Biochemist: The target is a DUF3806 domain-containing protein from Serinibacter arcticus, possibly just one domain of it: MPHISPLTDDVVGEILSVAPDGYARLGLIPEADPEEVLRAVEDVLHLHRRGGDELDRQDLITLGVVVGDVFVRNLGWEWANLTYPDGATAFAVLDETHAVGNQPMNWVYDIAGNANREIALVLGYNLVARGEWPPAQPGDALMLH

The starting antibody Fv, with each chain numbered sequentially, is: VH: QVQLVQSGGGLVKPGGSLRLSCAASGFSLLLNDFSWIRQAPGKGLEWVSDILQFNDSIEYADFVKGRLTISRDNVKNSMYLHMNSLRVEDTAVYYCARNGNKKMVWGQGTLVTVSA VL: EIVMTQSPGTLSLSPGETATLSCRASQMLKSRSFAWYQQRRGQAPRLLIYGASTRATDTPDRFRGSGSGTDFILTISRLEPEDFAVYYCQYTHSSPYTFGQGTKLEIK

Structure prediction before any mutation:
């Protein structure tokens, strides 16, 4: 199980400064319907994998921030830092009990780089919005994707 | 308050080793790509290596492969350049730098002198 | 590997004049990943222009970036004494994040 720690104000500020660029790229605003936002991200990722777009690394991070922001704004989830026993770290969005979450930048990155990875952002969001996830205890930080 | 502060460096004989350090403040190493860049006296900027965010991918210039390695510690928000088998032509100021978003940040530079 | 060639190597001008610096790439670049840097003697480089044409914070409006594809231009109008420095271009779309060889802008 990873160690969960809060993000510093500086890191939160960095994440928040990137999100507007992501929504603007999608032609949306943060208050847009969460399914509409996530479907727009899915569409961009589909095009990228088919060789029809020019997403660079910063584009993928930016889209990942938007994905995370959707969980934060619409489900009350929060950004956190995870530190694993081997020293690996990641930024995640966790539910209020820290039982489950996802790593939205890594999620988007894996989708973009792996043609076999399911593009299921909308499905993943809708499942957790209905409270559907595997058994987990508060603080487990079980990564769903 | 965004900055990269470098340390390490100095004089070493050919074949020797050094470790350069680069500590970040005001931002996260995880969200950014980072580079080591060097500048020999009176010469231009020369790319040495990149460490890419999230998937920990690392790329090296051909002239340093096998001799220099880059690592990061995201908990300490610091990056390192491990230098081995140093040669006279490795004499330069070494900069660490943040790449990968709207605003580039440079460290102050650390002089490495390789001399018999 | 992308090669970035800057011209001229050295440009000698007087304060008040206009400098034009060129950077040519060996292949088509994405403008949003193209940047210009200034390095004054004894200092680390600093970002001037990103996205080929967008001025960084604190870059005076006399600095203008333009161009796309393989050809990029930095124009510095009404040269001030502090503008006499070395200028580098860089492409940051994918690794390696390489630099041009530099153009030295020196006082005539």
């Amino acid at each position: 199980m990873p160690h969960i720690s809060p993000l510093t104000d500086d890191v939160v500020g960095e994440i928040l400064s990137v999100a507007p660029d992501g929504y603007a790229r999608l032609g949306l605003i943060p208050e847009a319907d969460p399914e509409e936002v996530l479907r727009a991200v899915e569409d961009v990722l589909h095009l990228h994998r088919r060789g029809g777009d020019e997403l660079d690394r910063q584009d993928l991070i930016t889209l990942g921030v938007v994905v995370g922001d959707v969980f934060v704004r619409n489900l009350g989830w929060e950004w956190a830092n995870l530190t694993y026993p081997d020293g690996a770290t990641a930024f995640a969005v966790l539910d209020e009990t820290h039982a489950v979450g996802n790593q939205p930048m890594n999620w988007v990155y894996d989708i973009a780089g792996n043609a076999n990875r399911e593009i299921a952002l909308v499905l993943g969001y809708n499942l957790v919005a209905r409270g559907e996830w595997p058994p987990a205890q508060p603080g487990d930080a079980l990564m769903l994707h | 308050q965004v900055q990269l502060v470098q340390s390490g460096g100095g004089l070493v004989k050919p074949g020797g080793s050094l470790r350069l350090s680069c500590a970040a403040s005001g931002f996260s190493l995880l969200l950014n790509d980072f580079s080591w860049i060097r500048q020999a006296p009176g010469k231009g900027l020369e790319w040495v290596s990149d460490i890419l965010q999230f998937n920990d991918s690392i790329e090296y210039a051909d002239f340093v492969k096998g001799r220099l390695t880059i690592s990061r510690d995201n908990v300490k928000n610091s990056m390192y350049l491990h230098m081995n088998s140093l040669r006279v032509e490795d004499t330069a100021v070494y900069y660490c730098a943040r790449n990968g978003n709207k605003k580039m940040v440079w460290g102050q530079g650390t002089l490495v002198t390789v001399s018999a | 590997e992308i090669v970035m060639t800057q011209s001229p190597g050295t440009l000698s001008l007087s304060p008040g004049e206009t400098a034009t610096l060129s950077c040519r790439a060996s292949q088509m670049l994405k403008s949003r990943s193209f940047a210009w840097y200034q390095q004054r003697r004894g200092q680390a480089p600093r970002l001037l222009i990103y996205g080929a044409s967008t001025r960084a914070t604190d870059t005076p409006d006399r600095f203008r970036g333009s161009g796309s594809g393989t050809d990029f231009i930095l124009t510095i109008s009404r040269l001030e004494p502090e503008d006499f420095a070395v200028y580098y271009c860089q492409y940051t779309h994918s690794s390696p994040y390489t630099f041009g060889q530099g153009t030295k802008l020196e006082i005539k």

Where is the site?

Structural biologist: It is mostly helical. The target offers hydrophobic Val11, Ile15, Ile61, Phe91, Met105 and Tyr109, acidic Glu14 and Asp21, and a charged stretch from Glu54 to Asp59 that includes Arg57. All structures and binding effects here are computed, with no experimental measurements. The starting design has no reliable pose.

Biochemist: What happens with phenylalanine in place of heavy Leu31, glutamate in place of heavy Lys102 and threonine in place of light Arg32?

Structural biologist: That variant is predicted to bind worse than the start. It gives up positive charge near an acidic site, but neither design docks convincingly, so contacts cannot confirm a cause.

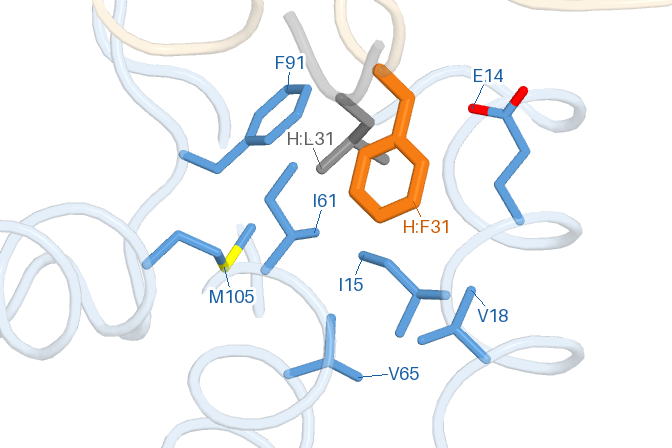
Phenylalanine in place of heavy Leu31 near target Ile15, Ile61 and Phe91, with the old side chain gray, the new one orange and target residues blue. The close-ups each come from a single predicted structure, whose polar contacts are dashed; a bond that most other predictions lack is treated as absent in the text.

Biochemist: And proline in place of heavy Gly100, threonine in place of light Lys30 and serine in place of light Arg32?

Structural biologist: It scores below the start. Positive charge is removed again, and proline stiffens CDR-H3, but there is no dependable pose to interpret.

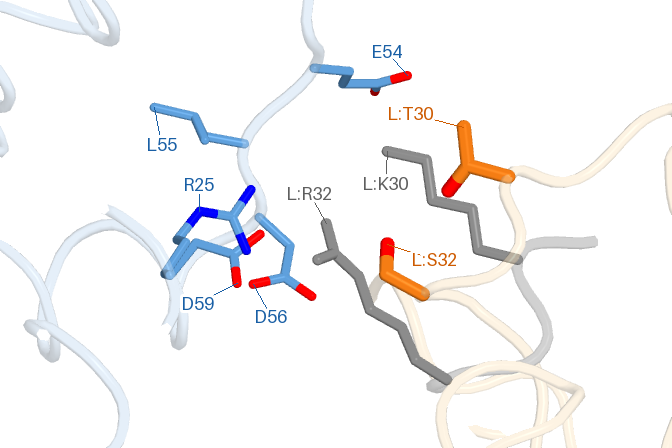
Serine in place of light Arg32 and threonine in place of light Lys30, with target Arg25, Glu54 and Asp59.

Biochemist: In heavy CDR-H1, what about leucine in place of Gly26, arginine in place of Leu31 and glutamine in place of Asn32?

Structural biologist: Together they are predicted to diminish binding. The placement stays uncertain, leaving the loss unexplained.

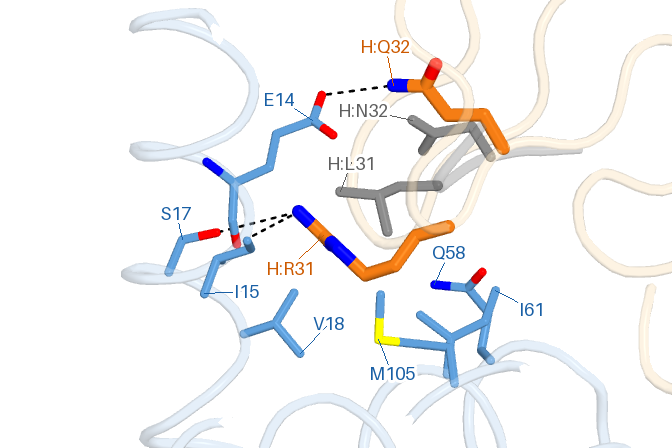
Arginine in place of heavy Leu31 and glutamine in place of heavy Asn32, with target Glu14, Ile15 and Gln58.

Biochemist: Valine in place of heavy Leu52, leucine in place of light Ser33 and asparagine in place of light Tyr97?

Structural biologist: This scores about level with the start, still without a settled pose. The start remains the working design.

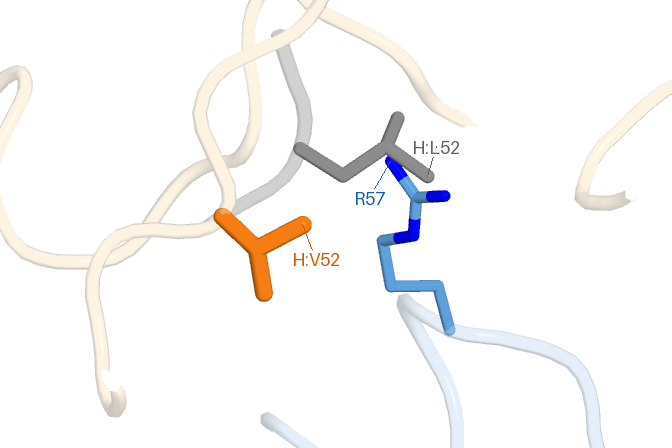
Valine in place of heavy Leu52, with target Arg57.

Biochemist: How about isoleucine in place of heavy Leu52, tyrosine in place of light Lys30 and tryptophan in place of light Tyr97?

Structural biologist: The variant is predicted to bind worse. It adds aromatic bulk, but offers no trustworthy contacts to explain the result.

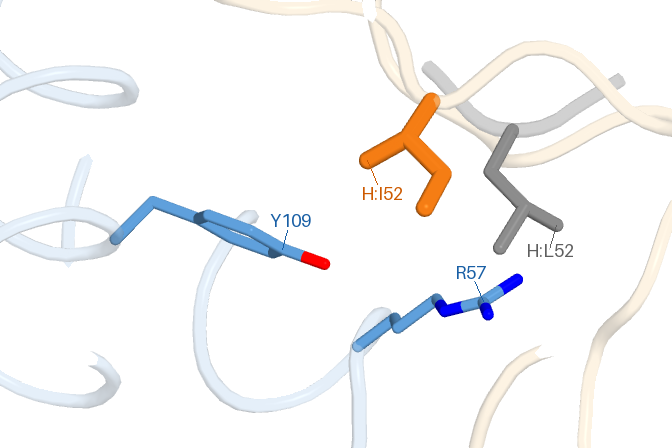
Isoleucine in place of heavy Leu52, with target Arg57 and Tyr109.

Biochemist: What does phenylalanine in place of light Ser33 do?

Structural biologist: It is predicted to boost binding, and this becomes the working design. A credible pose appears, with the new CDR-L1 ring lying against target Asp56. Its broad face probably supplies packing that serine cannot. Leucine brought no such gain, though it came with other substitutions.

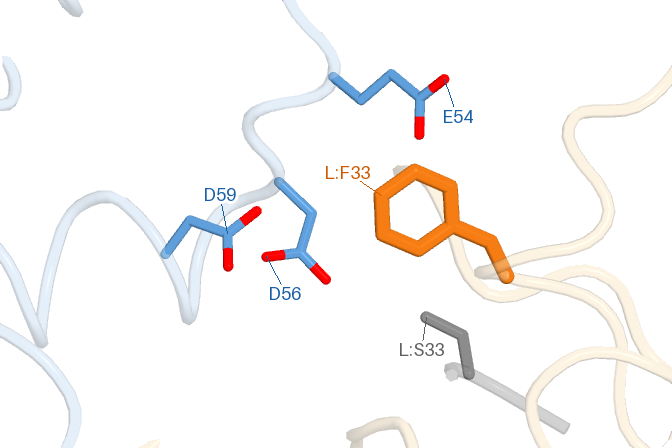
Phenylalanine in place of light Ser33, with target Glu54, Asp56 and Asp59.

Biochemist: And glutamate in place of heavy Asp50?

Structural biologist: That scores below the working design. The CDR-H2 aspartate forms a salt bridge with target Arg57, and with glutamate the pose becomes unreliable. The charge is unchanged, so side-chain length seems to matter.

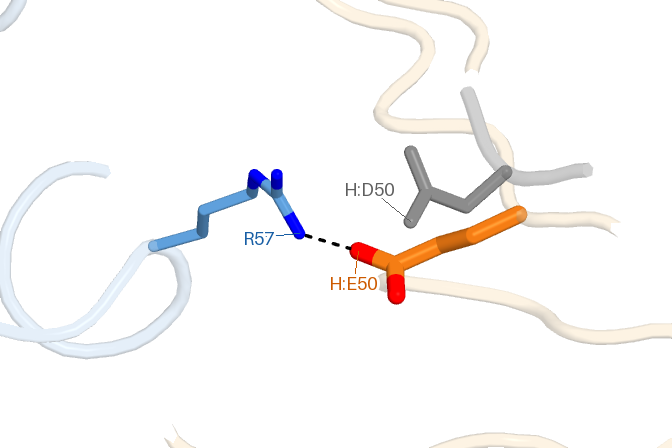
Glutamate in place of heavy Asp50, with target Arg57.

Biochemist: What about isoleucine in place of heavy Ser28, serine in place of heavy Phe54 and tyrosine in place of light Lys30?

Structural biologist: Predicted binding is far worse, and no clear pose survives. Heavy Ser28 lies against target Val11 and Glu14, and light Lys30 against target Glu54. Heavy Phe54 covers target Ile61, Met105, Asn106 and Tyr109, a largely hydrophobic patch that serine could hardly fill. That is a plausible cause, but it is not isolated.

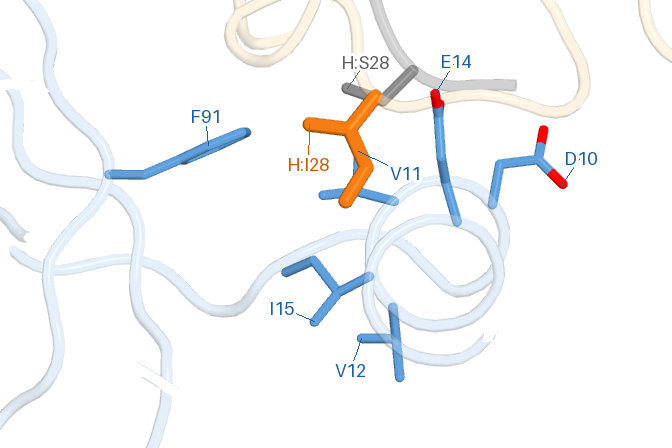
Isoleucine in place of heavy Ser28, laid onto the earlier design's pose, with target Val11, Glu14 and Phe91.

Biochemist: In the heavy chain, isoleucine in place of Asn32, asparagine in place of Gly100 and valine in place of Asn101?

Structural biologist: The variant scores far below the working design and loses its defined placement. Heavy Asn32 hydrogen-bonds to target Glu14, which an isoleucine side chain cannot do. The other two positions have no steady target contact, though they could affect the shape of CDR-H3.

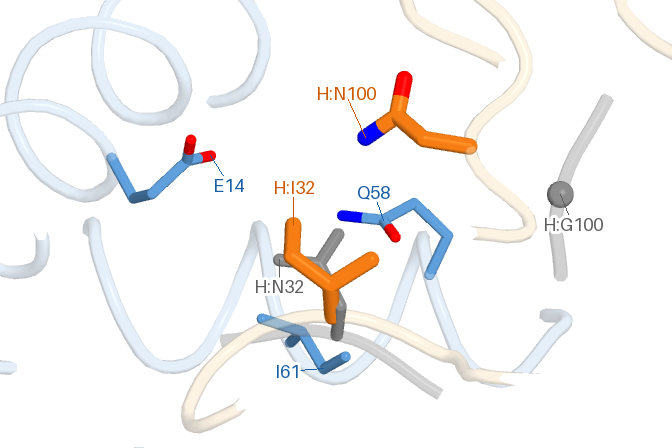
Isoleucine in place of heavy Asn32 and asparagine in place of heavy Gly100, with target Glu14, Gln58 and Ile61.

Biochemist: Also in the heavy chain, valine in place of Leu31, aspartate in place of Ser57 and serine in place of Gly100?

Structural biologist: These are predicted to diminish binding. Heavy Leu31 nestles against target Glu14, Ile15, Ile61 and Phe91, whereas the shorter valine packs only against Ile15. The aspartate gains a hydrogen bond to target Tyr109, and the serine finds no steady partner. New backbone bonds form to target Glu14 and Gln58, but heavy Asn32 loses its bond to Glu14. The lost packing may outweigh the gains.

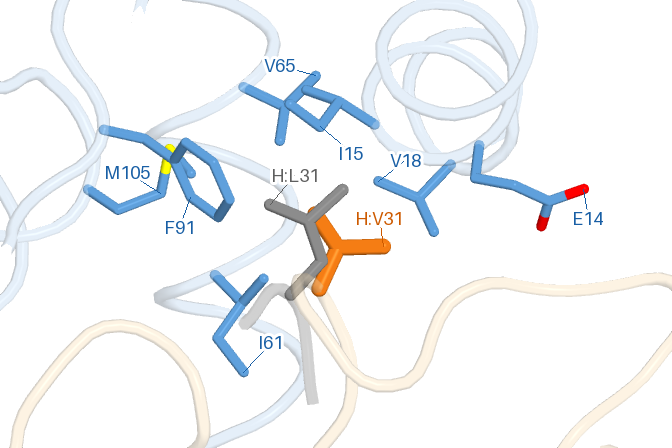
Valine in place of heavy Leu31, with target Glu14, Ile15, Ile61 and Phe91.

Biochemist: Threonine in place of heavy Asp56?

Structural biologist: It is predicted to bind far worse, with no reliable pose. The aspartate only grazes target Thr89, so contacts do not explain this. It might support the CDR-H2 turn.

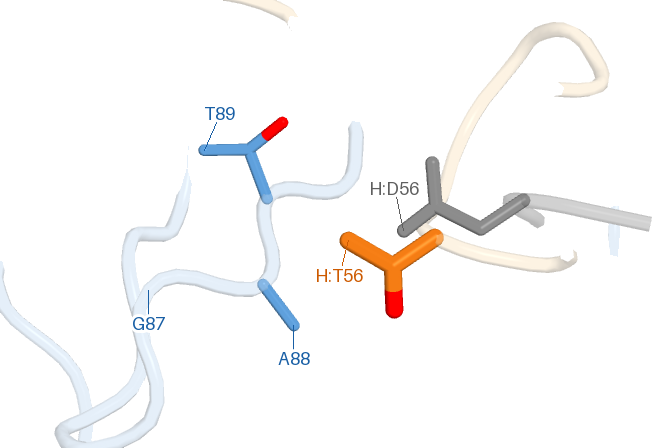
Threonine in place of heavy Asp56, with target Gly87, Ala88 and Thr89.

Biochemist: What of aspartate in place of heavy Asn32, tryptophan in place of heavy Phe54 and tyrosine in place of light Thr92?

Structural biologist: That scores far below the working design, and the docking becomes uncertain. Aspartate would put a negative charge beside target Glu14, where asparagine hydrogen-bonds. Tryptophan may overfill the patch around target Ile61 and Met105, and tyrosine adds bulk where threonine just brushes target Asp56. Any of them could contribute.

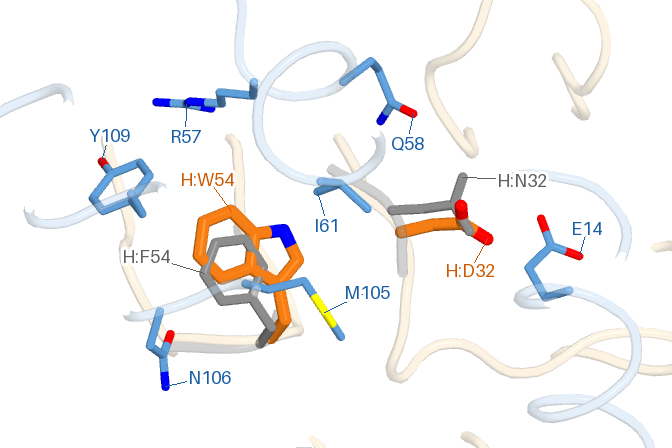
Tryptophan in place of heavy Phe54 and aspartate in place of heavy Asn32, with target Glu14, Ile61 and Met105.

Biochemist: And arginine in place of heavy Leu52?

Structural biologist: It is predicted to diminish binding sharply, and the pose is lost. Leucine packs against target Arg57, Ile61 and Tyr109. Arginine probably suffers from carrying positive charge into that nonpolar contact, right beside the target's own arginine.

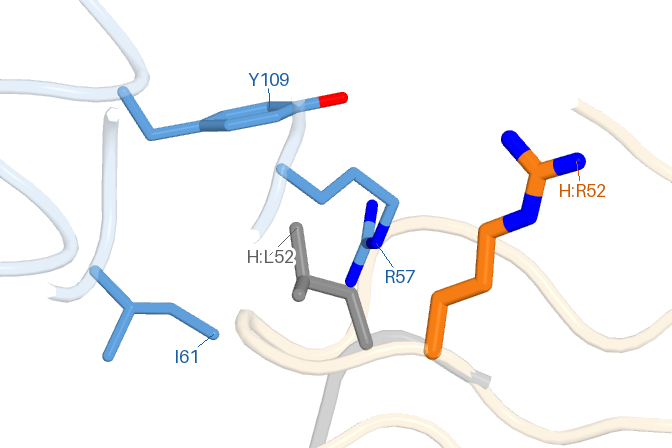
Arginine in place of heavy Leu52, with target Arg57, Ile61 and Tyr109.

Biochemist: How about histidine in place of heavy Ser28, aspartate in place of heavy Ser57 and phenylalanine in place of light His93?

Structural biologist: This variant is predicted to bind better and becomes the working design. Where heavy Ser57 hardly touches the target, aspartate makes a salt bridge and a backbone hydrogen bond with target Arg57, and hydrogen-bonds to target Tyr109. Heavy His28 shifts from target Val11 and Glu14 to Asp10 and Val11. Light Phe93 packs against target Asp53 and Glu54, where histidine only skims the neighboring residues. The same aspartate appeared in a variant that scored lower, so its context matters and the credit stays shared.

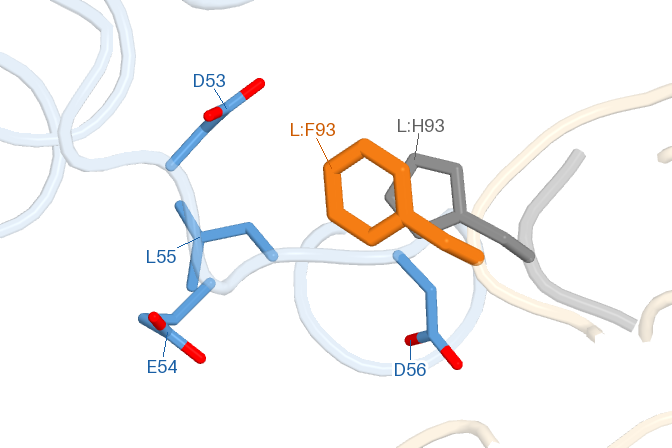
Phenylalanine in place of light His93, with target Asp53, Glu54 and Asp56.

Biochemist: Isoleucine in place of heavy Leu30, arginine in place of heavy Gly100 and asparagine in place of light Lys30?

Structural biologist: It scores above the working design and replaces it. Where glycine has no steady contact, heavy Arg100 forms salt bridges with target Glu14 and Asp21 and hydrogen-bonds to target Ser17. A long, positive side chain suits that acidic helix, although its effect is not isolated. Heavy Ile30 keeps target Phe91 and adds Val11, while light Asn30 gives up packing on target Asp53. Elsewhere, heavy His28 gains contact with target Glu14, and heavy Leu31 and Phe54 lose some packing.

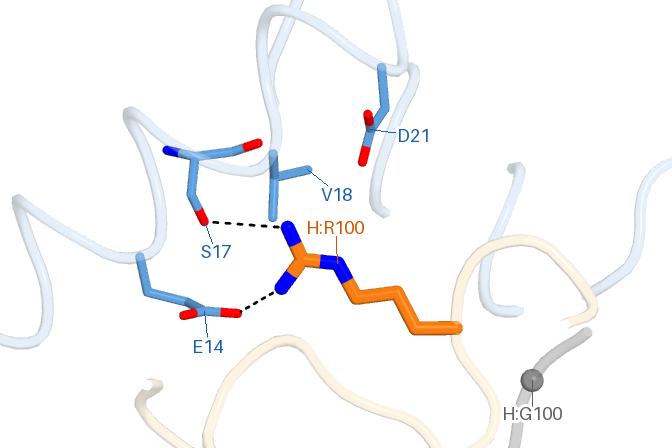
Arginine in place of heavy Gly100, with target Glu14, Ser17 and Asp21.

Biochemist: What does leucine in place of heavy Asp33 do?

Structural biologist: Predicted binding is about unchanged, so the aspartate stays. Its salt bridge to target Arg57 goes, but the backbone bond to target Gln58 survives. Heavy Glu59 now pairs with that arginine, which may compensate.

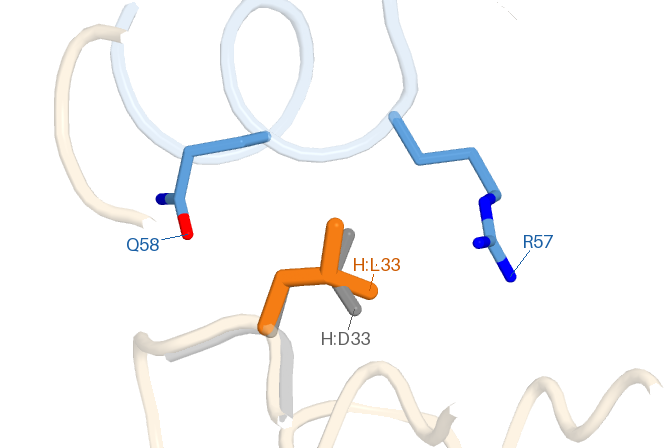
Leucine in place of heavy Asp33, with target Arg57 and Gln58.

Biochemist: And glycine in place of heavy Asp57?

Structural biologist: The variant is predicted to bind far worse. Glycine loses the bonds to target Arg57 and Tyr109, and heavy Asp33 and Asp50 lose their salt bridges to Arg57 too. This single substitution suggests that the aspartate helps hold the whole acidic cluster against the target.

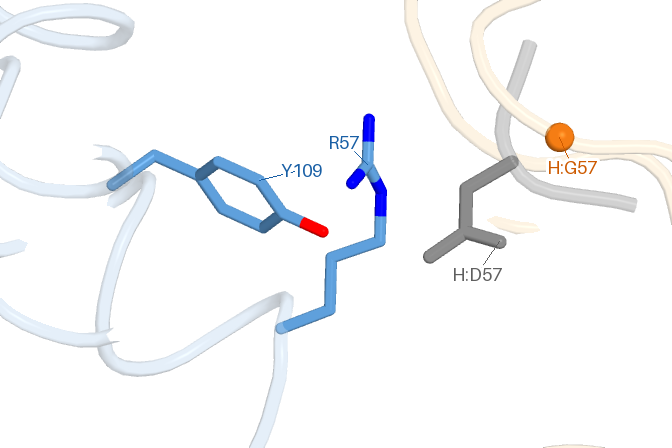
Glycine in place of heavy Asp57, with target Arg57 and Tyr109.

Biochemist: Which design is best overall?

Structural biologist: The one carrying heavy His28, Ile30, Asp57 and Arg100 with light Asn30, Phe33 and Phe93. It is predicted to bind far better than the start, with moderate confidence in the interface. Its sequence is: VH: QVQLVQSGGGLVKPGGSLRLSCAASGFHLILNDFSWIRQAPGKGLEWVSDILQFNDDIEYADFVKGRLTISRDNVKNSMYLHMNSLRVEDTAVYYCARNRNKKMVWGQGTLVTVSA VL: EIVMTQSPGTLSLSPGETATLSCRASQMLNSRFFAWYQQRRGQAPRLLIYGASTRATDTPDRFRGSGSGTDFILTISRLEPEDFAVYYCQYTFSSPYTFGQGTKLEIK

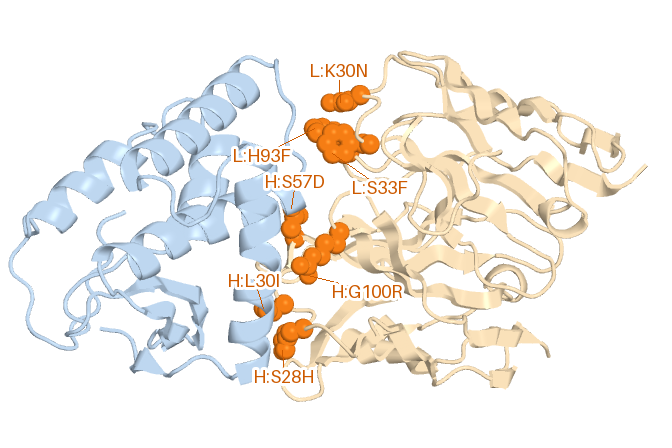
The whole final complex, with the target pale blue, the binder pale orange and side chains that differ from the start as orange spheres.

Biochemist: So what does this target want from a binder?

Structural biologist: The predictions favor acidic side chains around target Arg57, especially aspartates at heavy 50 and 57, while heavy Asp33 is more replaceable. They favor hydrophobic heavy Ile30, Leu31, Leu52 and Phe54 over the surface running from target Val11 and Ile15 to Ile61, Phe91 and Met105.

The target's acids pair with donors and positive charges: heavy Asn32 and Arg100 at Glu14, heavy Arg100 and Asn101 at Asp21, and heavy Lys102 and light Arg32 at Asp59. Light Phe33 and Phe93 add aromatic packing around target Asp56.

The predictions argue against lengthening heavy Asp50, removing the side chain of heavy Asp57, putting arginine at heavy 52 or putting threonine at heavy 56. Less certainly, since those substitutions came in groups, they disfavor replacing heavy Leu31, Asn32 or Phe54.